The target is a PIN family toxin component of a toxin-antitoxin system from Verrucomicrobiota.

Target sequence: MIPVVVDCNVVMAACGWRSEPYFCLVAMARRQVRAFITERIEEECRRVARRMEADRIFTRSPWPMLNWYLAACDRVQASPVGKRRSRDASDDEYLACALAAKADLVVSRDPDLLALEKPFGISIVTPRQLLSRLSFDG

Starting minibinder: MFREELYDLEEKFAEINEDNAFDIFDEGYELADKYYPKMDEEDREEIDEFENAVGRVMVKFMK

Predicted complex (target, then binder):
């Protein structure tokens, strides 16, 4: 299983639409990847889901998908990365989570995070790139 | 019809196992996509509760 950290916005896309983010979580359900999370990332996922639901962005409930995803994640305690590596503080939390979990990948569609060149030796990949790696590993 | 397809899916849930749990979840996900805009609140709650139940079993198999 590939140890990964999944960006909150990728999780939200998986919860609402059957697209590439959704199939990344399918890979988790099939034990091809092992997703790690911190309490702060979990809290943000729930908060963002509530906000998107209130704004009527979802056309179906996000909660069934989100609930099993969060319950299935392995939890880690992460320390701040010290120096800010991205414009968004929550992006630094994904890097901190990956360091604590010794995860190889962060799965994201955020251009600011994708623009980093292998921070701390961690690869930043899109959902499509993750799915491509899984096809070649099969 | 939604009710007929949900009944078929509920029969699959009665036979849930490690090999089919996500397939049952995925079928429920597609069923919701097909009917959710046209469902009343009770039907939406019912499919959501079904999916949550499948998800809880999925998590047990993933551990």
């Amino acid at each position: 299983m590939i140890p990964v950290v999944v960006d909150c916005n990728v999780v939200m896309a998986a919860c609402g639409w059957r697209s590439e983010p959704y199939f990344c979580l399918v890979a988790m359900a099939r034990r091809q990847v092992r997703a790690f999370i911190t309490e702060r990332i979990e809290e943000e996922c729930r908060r963002v889901a509530r906000r998107m639901e209130a704004d009527r962005i979802f056309t179906r409930s996000p909660w069934p998908m989100l609930n099993w995803y969060l319950a299935a994640c392995d939890r880690v305690q992460a320390s701040p990365v010290g120096k800010r590596r991205s414009r968004d503080a929550s992006d630094d939390e994904y890097l901190a989570c990956a360091l604590a979990a010794k995860a190889d990948l962060v799965v994201s569609r955020d251009p600011d995070l994708l623009a980093l060149e292998k921070p701390f030796g961690i690869s930043i990949v899109t959902p499509r790139q993750l799915l491509s790696r899984l096809s070649f590993d099969g | 019809m939604f009710r007929e397809e949900l009944y078929d899916l509920e029969e699959k849930f009665a036979e849930i196992n490690e090999d089919n749990a996500f397939d049952i979840f995925d079928e429920g996900y597609e069923l919701a996509d097909k009917y959710y805009p046209k469902m009343d609140e009770e039907d939406r709650e019912e499919i959501d509760e079904f999916e949550n139940a499948v998800g809880r079993v999925m998590v047990k198999f993933m551990k």

Every structure and binding effect described here is computed, not measured.

Problem. The starting binder is the incumbent, the design to beat. Its D23 and D33 form salt bridges with target R30 and R60, respectively. What does D23K/D33E do?

Solution. It is predicted to impair binding. K23 finds no steady partner, and E33 only grazes target R18 and R60. Lysine may be unwelcome near an arginine, though either mutation could be responsible.

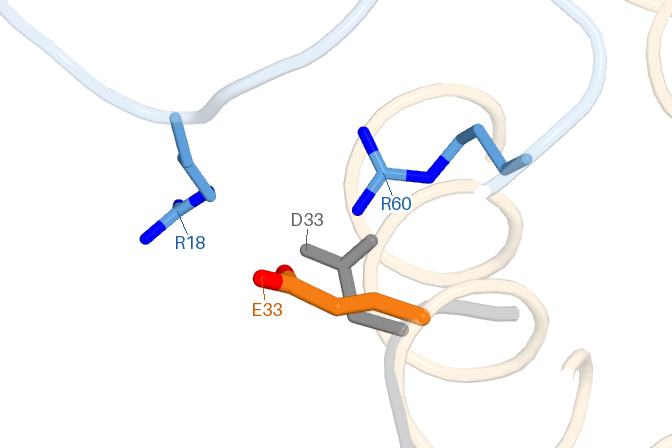
D33E near target R18 and R60, with the old side chain gray, the new orange and target residues blue. The close-ups each come from a single predicted structure, whose polar contacts are dashed; only those that persist from model to model count as bonds in the text.

Problem. Binder E18 pairs with target R31, and V59 rests against target W68, A71 and A72. How does E18A/V59T fare?

Solution. Binding is predicted to suffer greatly. A18 loses the salt bridge, and T59 merely brushes target P64, N67 and W68. Threonine's hydroxyl probably suits this nonpolar patch poorly.

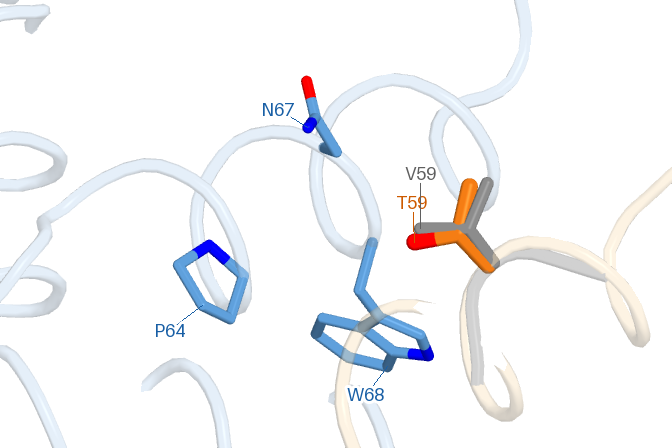
V59T with target P64, N67 and W68, the old binder overlaid on the new pose.

Problem. Binder D48 touches target P64, V59 covers the target's W68 patch, and F61's backbone hydrogen-bonds to target R31. What follows from D48N/V59L/F61Y?

Solution. A large impairment is predicted. N48 bonds to the target's S61 backbone, but L59 moves to target N67 and Y61 makes no lasting contact. Binder F25 also leaves target W68, suggesting disturbed nonpolar packing.

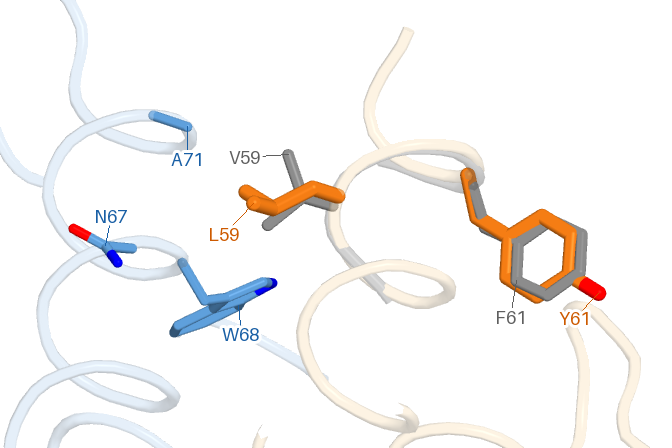
V59L/F61Y with target N67, W68 and A71, the old binder overlaid on the new pose.

Problem. Binder D33 pairs with target R60, while P37 has no steady target contact. What about D33G/P37Q?

Solution. This variant is predicted to improve binding and becomes the incumbent. G33 only skims target T59 and R60, and Q37 stays clear, but binder Y36 gains target T59 and D48 bonds to target S61. Removing a side chain and a proline may let the helix settle differently.

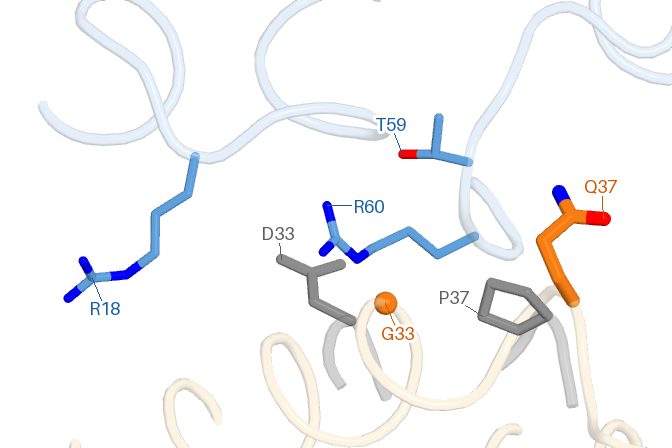
D33G/P37Q with target R18, T59 and R60.

Problem. Binder F22 lies against target Y22, V26 and A29, G33 skims target R60, and D48 contacts target S61 and P64. What does F22Y/G33A/D48P do?

Solution. It is predicted to impair binding severely, and no reliable complex emerges. Proline may distort the binder's third helix, or the added hydroxyl may disfavor a nonpolar site.

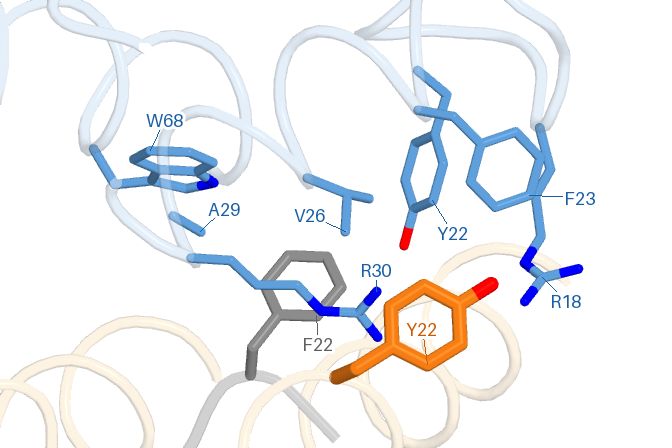
F22Y near target Y22, V26 and A29, overlaid on the earlier pose.

Problem. Binder Y36 leans on target T59 and R60, N52 contacts target P64 and N67, and G55 grazes target W68. How does Y36S/N52L/G55E compare?

Solution. Predicted binding falls sharply, with the pose uncertain. Plausibly, serine covers too little of the target loop, leucine forfeits a hydrogen bond, or glutamate crowds the tryptophan.

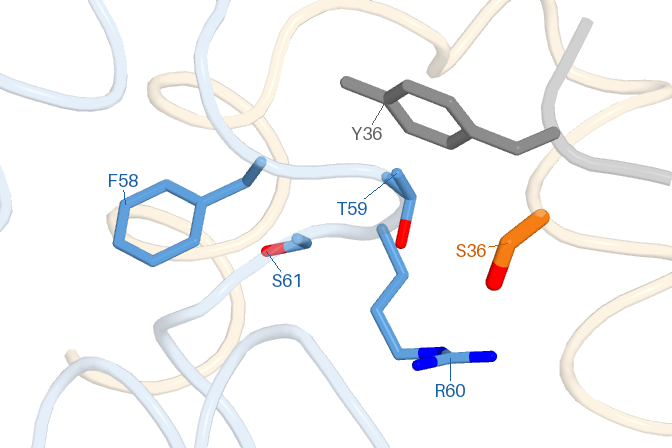
Y36S near target T59 and R60, overlaid on the earlier pose.

Problem. Binder Y36 covers target T59 and R60, and K63 hydrogen-bonds to the target's A71 backbone. What comes of Y36N/K63I?

Solution. The pair is predicted to impair binding greatly, leaving no trustworthy placement. Asparagine lacks the ring's broad surface and isoleucine's side chain cannot hydrogen-bond; either could matter.

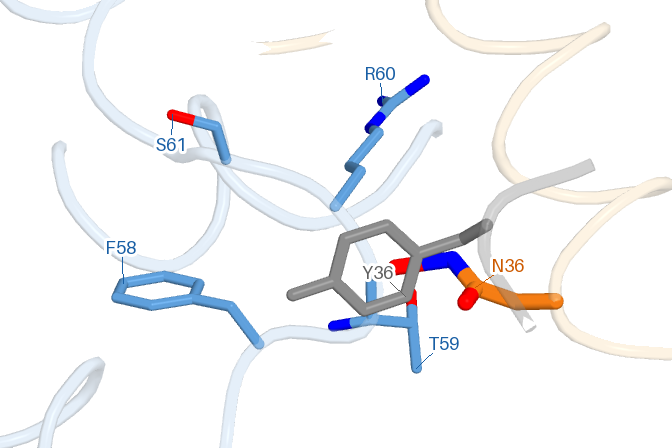
Y36N near target F58, T59, R60 and S61.

Problem. Binder D26 and E30 both pair with target R18, D26 also bonds to target Y22, and K63 bonds to target A71. What does D26N/E30D/K63N do?

Solution. Binding is predicted to be much weaker. N26 keeps target Y22 but loses its salt bridge, D30 retains its bridge with less packing, and N63 disengages. These losses may add up.

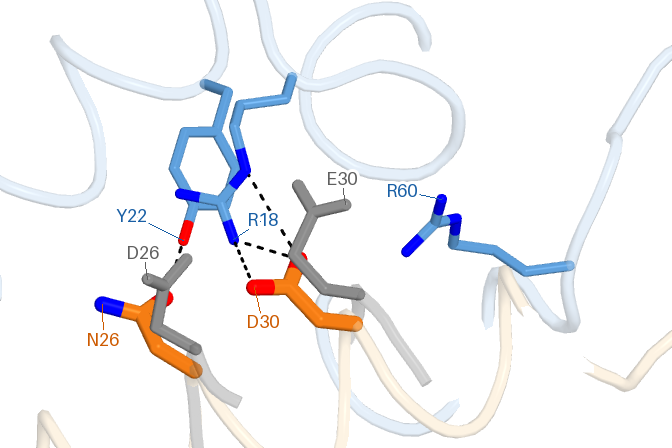
D26N/E30D with target R18, Y22 and R60.

Problem. Binder F25 sits against target P64, M65 and W68. Binder Y29 hydrogen-bonds to the target's A14 and W17 backbone and nestles among target C15, R18, Y22 and R60. How does F25D/Y29T fare?

Solution. A severe impairment is predicted, without a dependable pose. Both rings give way to short polar groups, which probably leave their sites unfilled.

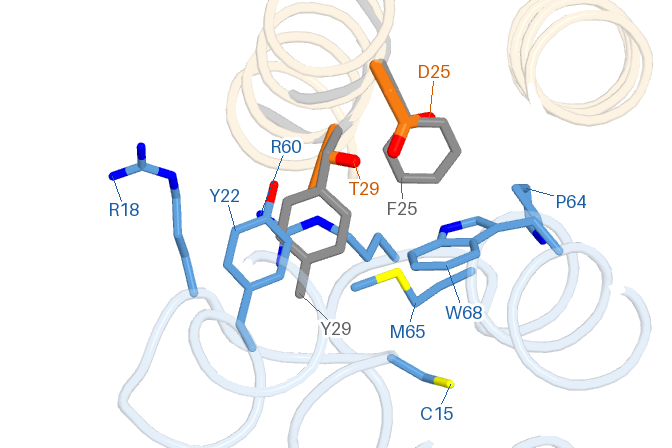
F25D/Y29T near target R60, P64, M65 and W68, overlaid on the earlier pose.

Problem. Binder F22 contacts target Y22, V26 and A29, and G33 lies near target R60. What about F22Y/G33P?

Solution. This is predicted to impair binding greatly. The new tyrosine turns to hydrogen-bond with target R30, P33 meets target R60, and binder F25 loses target P64. Leaving the nonpolar patch or straining the helix could outweigh the new contacts.

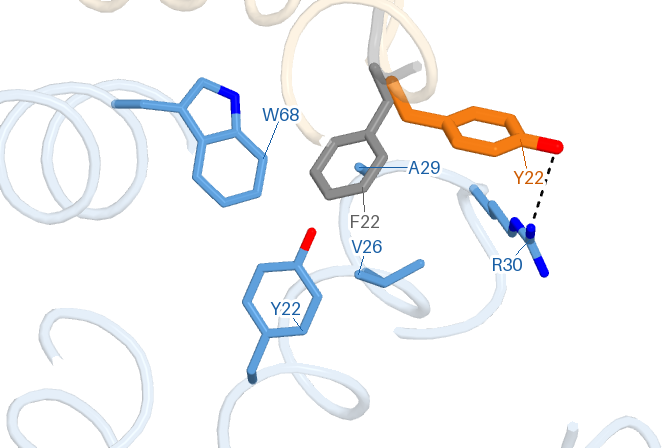
F22Y with target V26, A29 and R30.

Problem. Binder F25 and M58 share target W68, and F25 also touches target P64 and M65. What follows from F25E/M58L?

Solution. Predicted binding drops steeply, and the binder cannot be placed reliably. As with F25D, an acid on this nonpolar surface is a likely cause, though neither was tested alone.

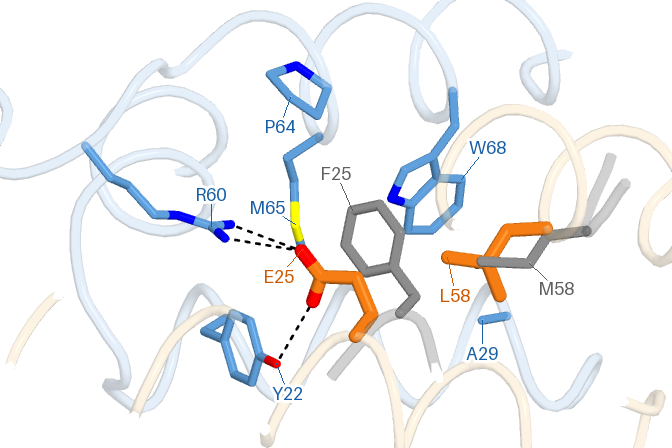
F25E/M58L near target P64, M65 and W68.

Problem. Binder E30 pairs with target R18, M58 touches target W68, and K63 bonds to target A71. What does E30A/M58F/K63Q do?

Solution. It is predicted to impair binding heavily, with no convincing complex. Alanine cannot form the salt bridge, and a rigid ring may fit the tryptophan less well than flexible methionine.

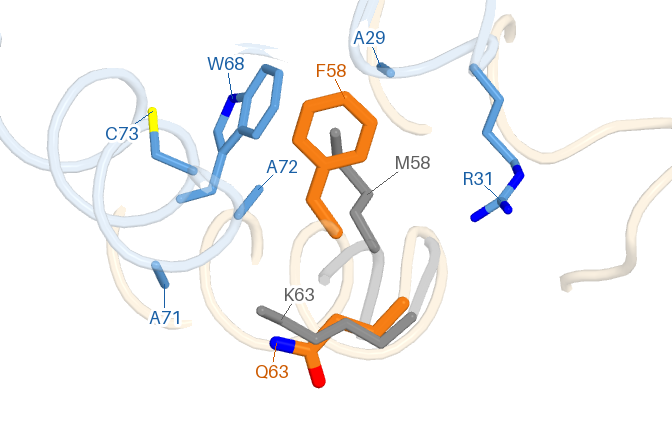
M58F/K63Q near target W68, A71 and A72, overlaid on the earlier pose.

Problem. Binder Y29 bonds to the target's A14 and W17 backbone, Y36 covers target T59 and R60, and E51 touches target P64. How does Y29M/Y36Q/E51I compare?

Solution. Far weaker binding is predicted. The pose shifts: M29 meets target R60, P64 and M65, Q36 disengages, I51 keeps target P64, and binder E30 loses target R18. The tyrosines may help hold the binder in register.

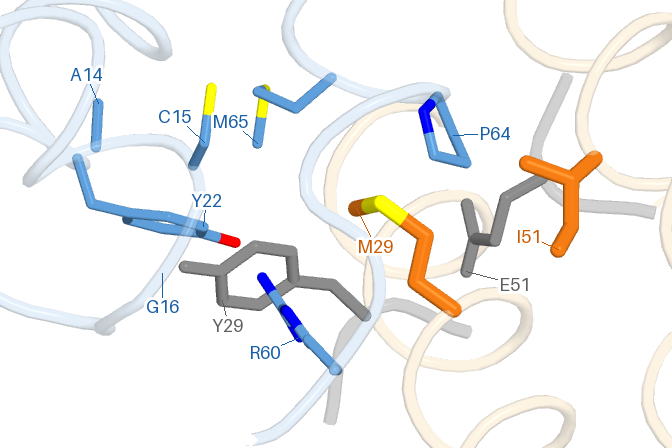
Y29M/E51I with target R60, P64 and M65.

Problem. Binder D26 contacts target R18 and Y22, Y29 bonds to the target backbone nearby, and N52 bonds to target N67. What comes of D26W/Y29L/N52L?

Solution. The prediction is a large impairment and an unresolved pose. Greasy replacements probably leave the target's polar groups without partners.

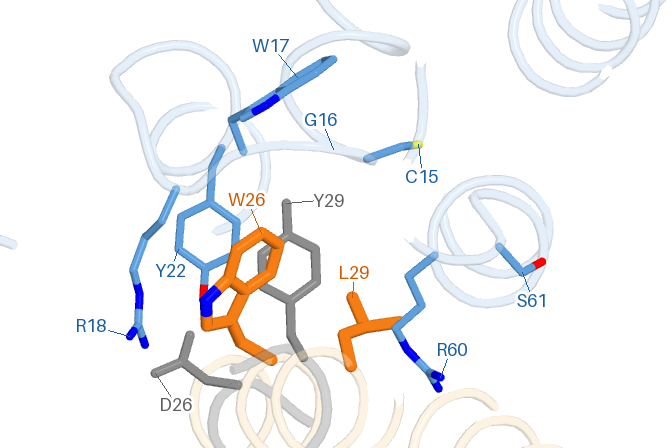
D26W/Y29L near target W17, R18, Y22 and R60.

Problem. Binder Y36 rests on target T59 and R60, and N52 contacts target P64 and N67. What does Y36E/N52D do?

Solution. Binding is predicted to suffer badly. E36 keeps only target T59, D52 loses the hydrogen bond, and binder Y29 trades target A14 and W17 for C15. A nearby arginine evidently does not guarantee an acid a salt bridge.

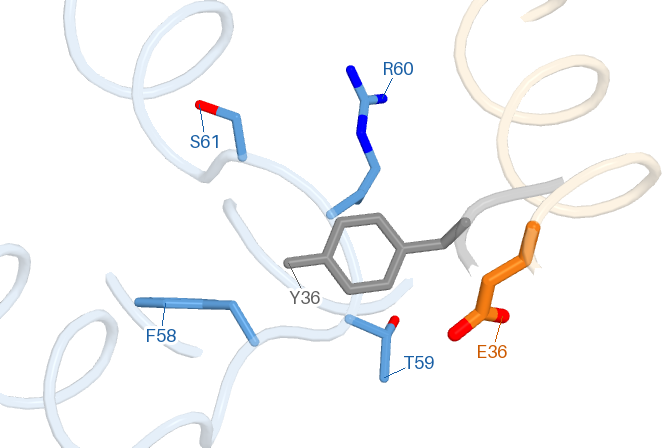
Y36E with target T59, R60 and S61.

Problem. Binder Y29 reaches the target's A14 and W17 backbone, while G55 grazes target W68. How does Y29W/G55A fare?

Solution. It is predicted to impair binding greatly, and no pose is credible. Tryptophan is aromatic but bulkier and lacks the hydroxyl; alanine might also crowd target W68.

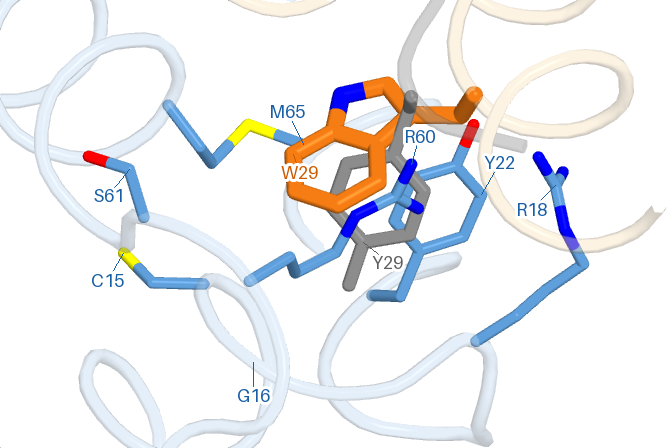
Y29W near target C15, R18, Y22 and R60.

Problem. Binder Y29 lies between target R18 and R60, and K63 bonds to target A71. What about Y29D/K63E?

Solution. Impaired binding is predicted, though less severely than in the earlier Y29 variants. D29 forms salt bridges with both arginines, perhaps partly offsetting its lost backbone bonds. Binder E30 loses target R18, and E63 only brushes target R31.

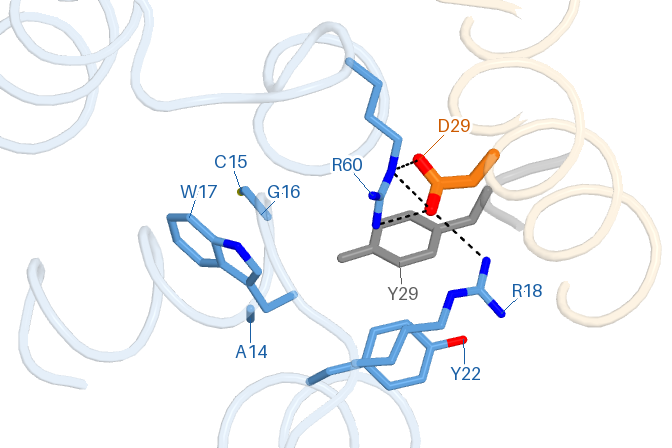
Y29D with target W17, R18 and R60.

Problem. Binder D26 contacts target R18 and Y22, D48 contacts target S61 and P64, and E51 touches target P64. What does D26E/D48N/E51M do?

Solution. The variant is predicted to improve binding and becomes the incumbent. E26 keeps target Y22 without the salt bridge, N48 keeps both partners, and M51 rests on target P64. Methionine may suit proline's nonpolar ring, but the contacts do not explain the gain, and D48N also appeared in a much poorer variant.

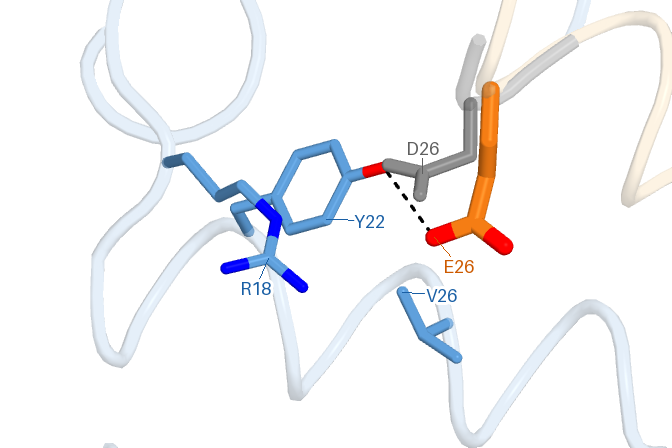
D26E with target R18, Y22 and V26.

Problem. Binder E26 hydrogen-bonds to target Y22, and Y36 covers target T59 and R60. What follows from E26W/Y36T?

Solution. A large loss of binding is predicted. W26 lies against target R18, Y22 and M65, and T36 bonds to the target's T59 backbone, but binder Y29 loses its bond to target W17 and N48 its bond to target S61. The added bulk or the missing ring may unseat these neighbors.

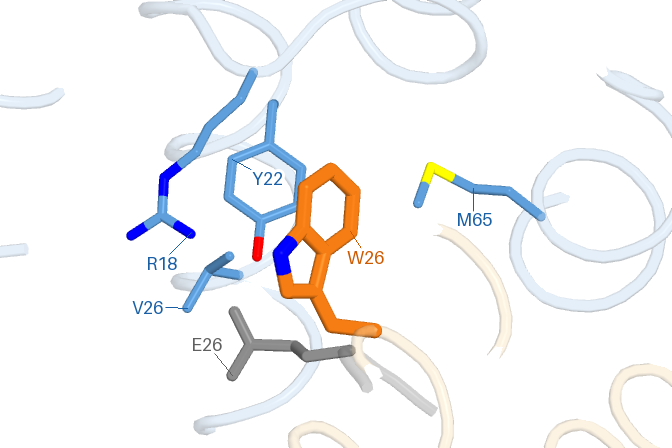
E26W with target R18, Y22, V26 and M65.

The best design overall carries D26E/D33G/P37Q/D48N/E51M. It is predicted to bind better than the start, with a confidently modelled interface.

Final sequence: MFREELYDLEEKFAEINEDNAFDIFEEGYELAGKYYQKMDEEDREEINEFMNAVGRVMVKFMK

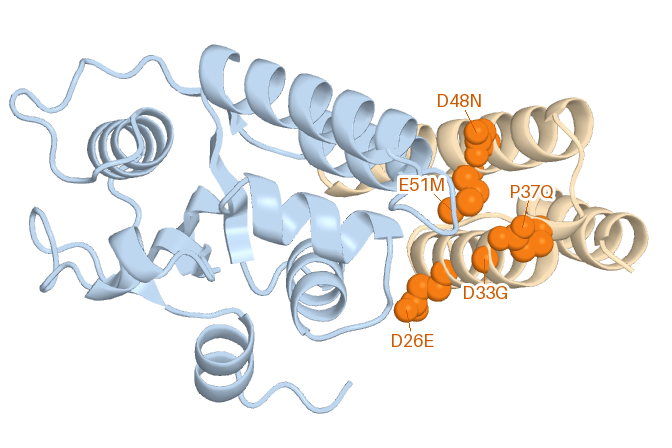
The final complex, with the target pale blue, the binder pale orange and side chains differing from the start as orange spheres.

The predictions favor tyrosine at binder position 29, bonding to the target's A14 and W17 backbone, and at 36, covering target T59 and R60. They favor nonpolar side chains on the target's helices: F22 on V26 and A29, F25 and M51 on P64, and M58, V59 and M62 on the patch of W68, A71 and A72. Polar partners complete the interface, with binder E26, E30, N48 and N52 meeting target Y22, R18, S61 and N67, respectively. Glycine is favored at binder position 33.

The predictions argue against replacing either tyrosine, acids at binder position 25, tryptophan at 26, larger residues at G55 and new prolines within helices. Because every variant combines mutations, these preferences are inferences rather than isolated effects.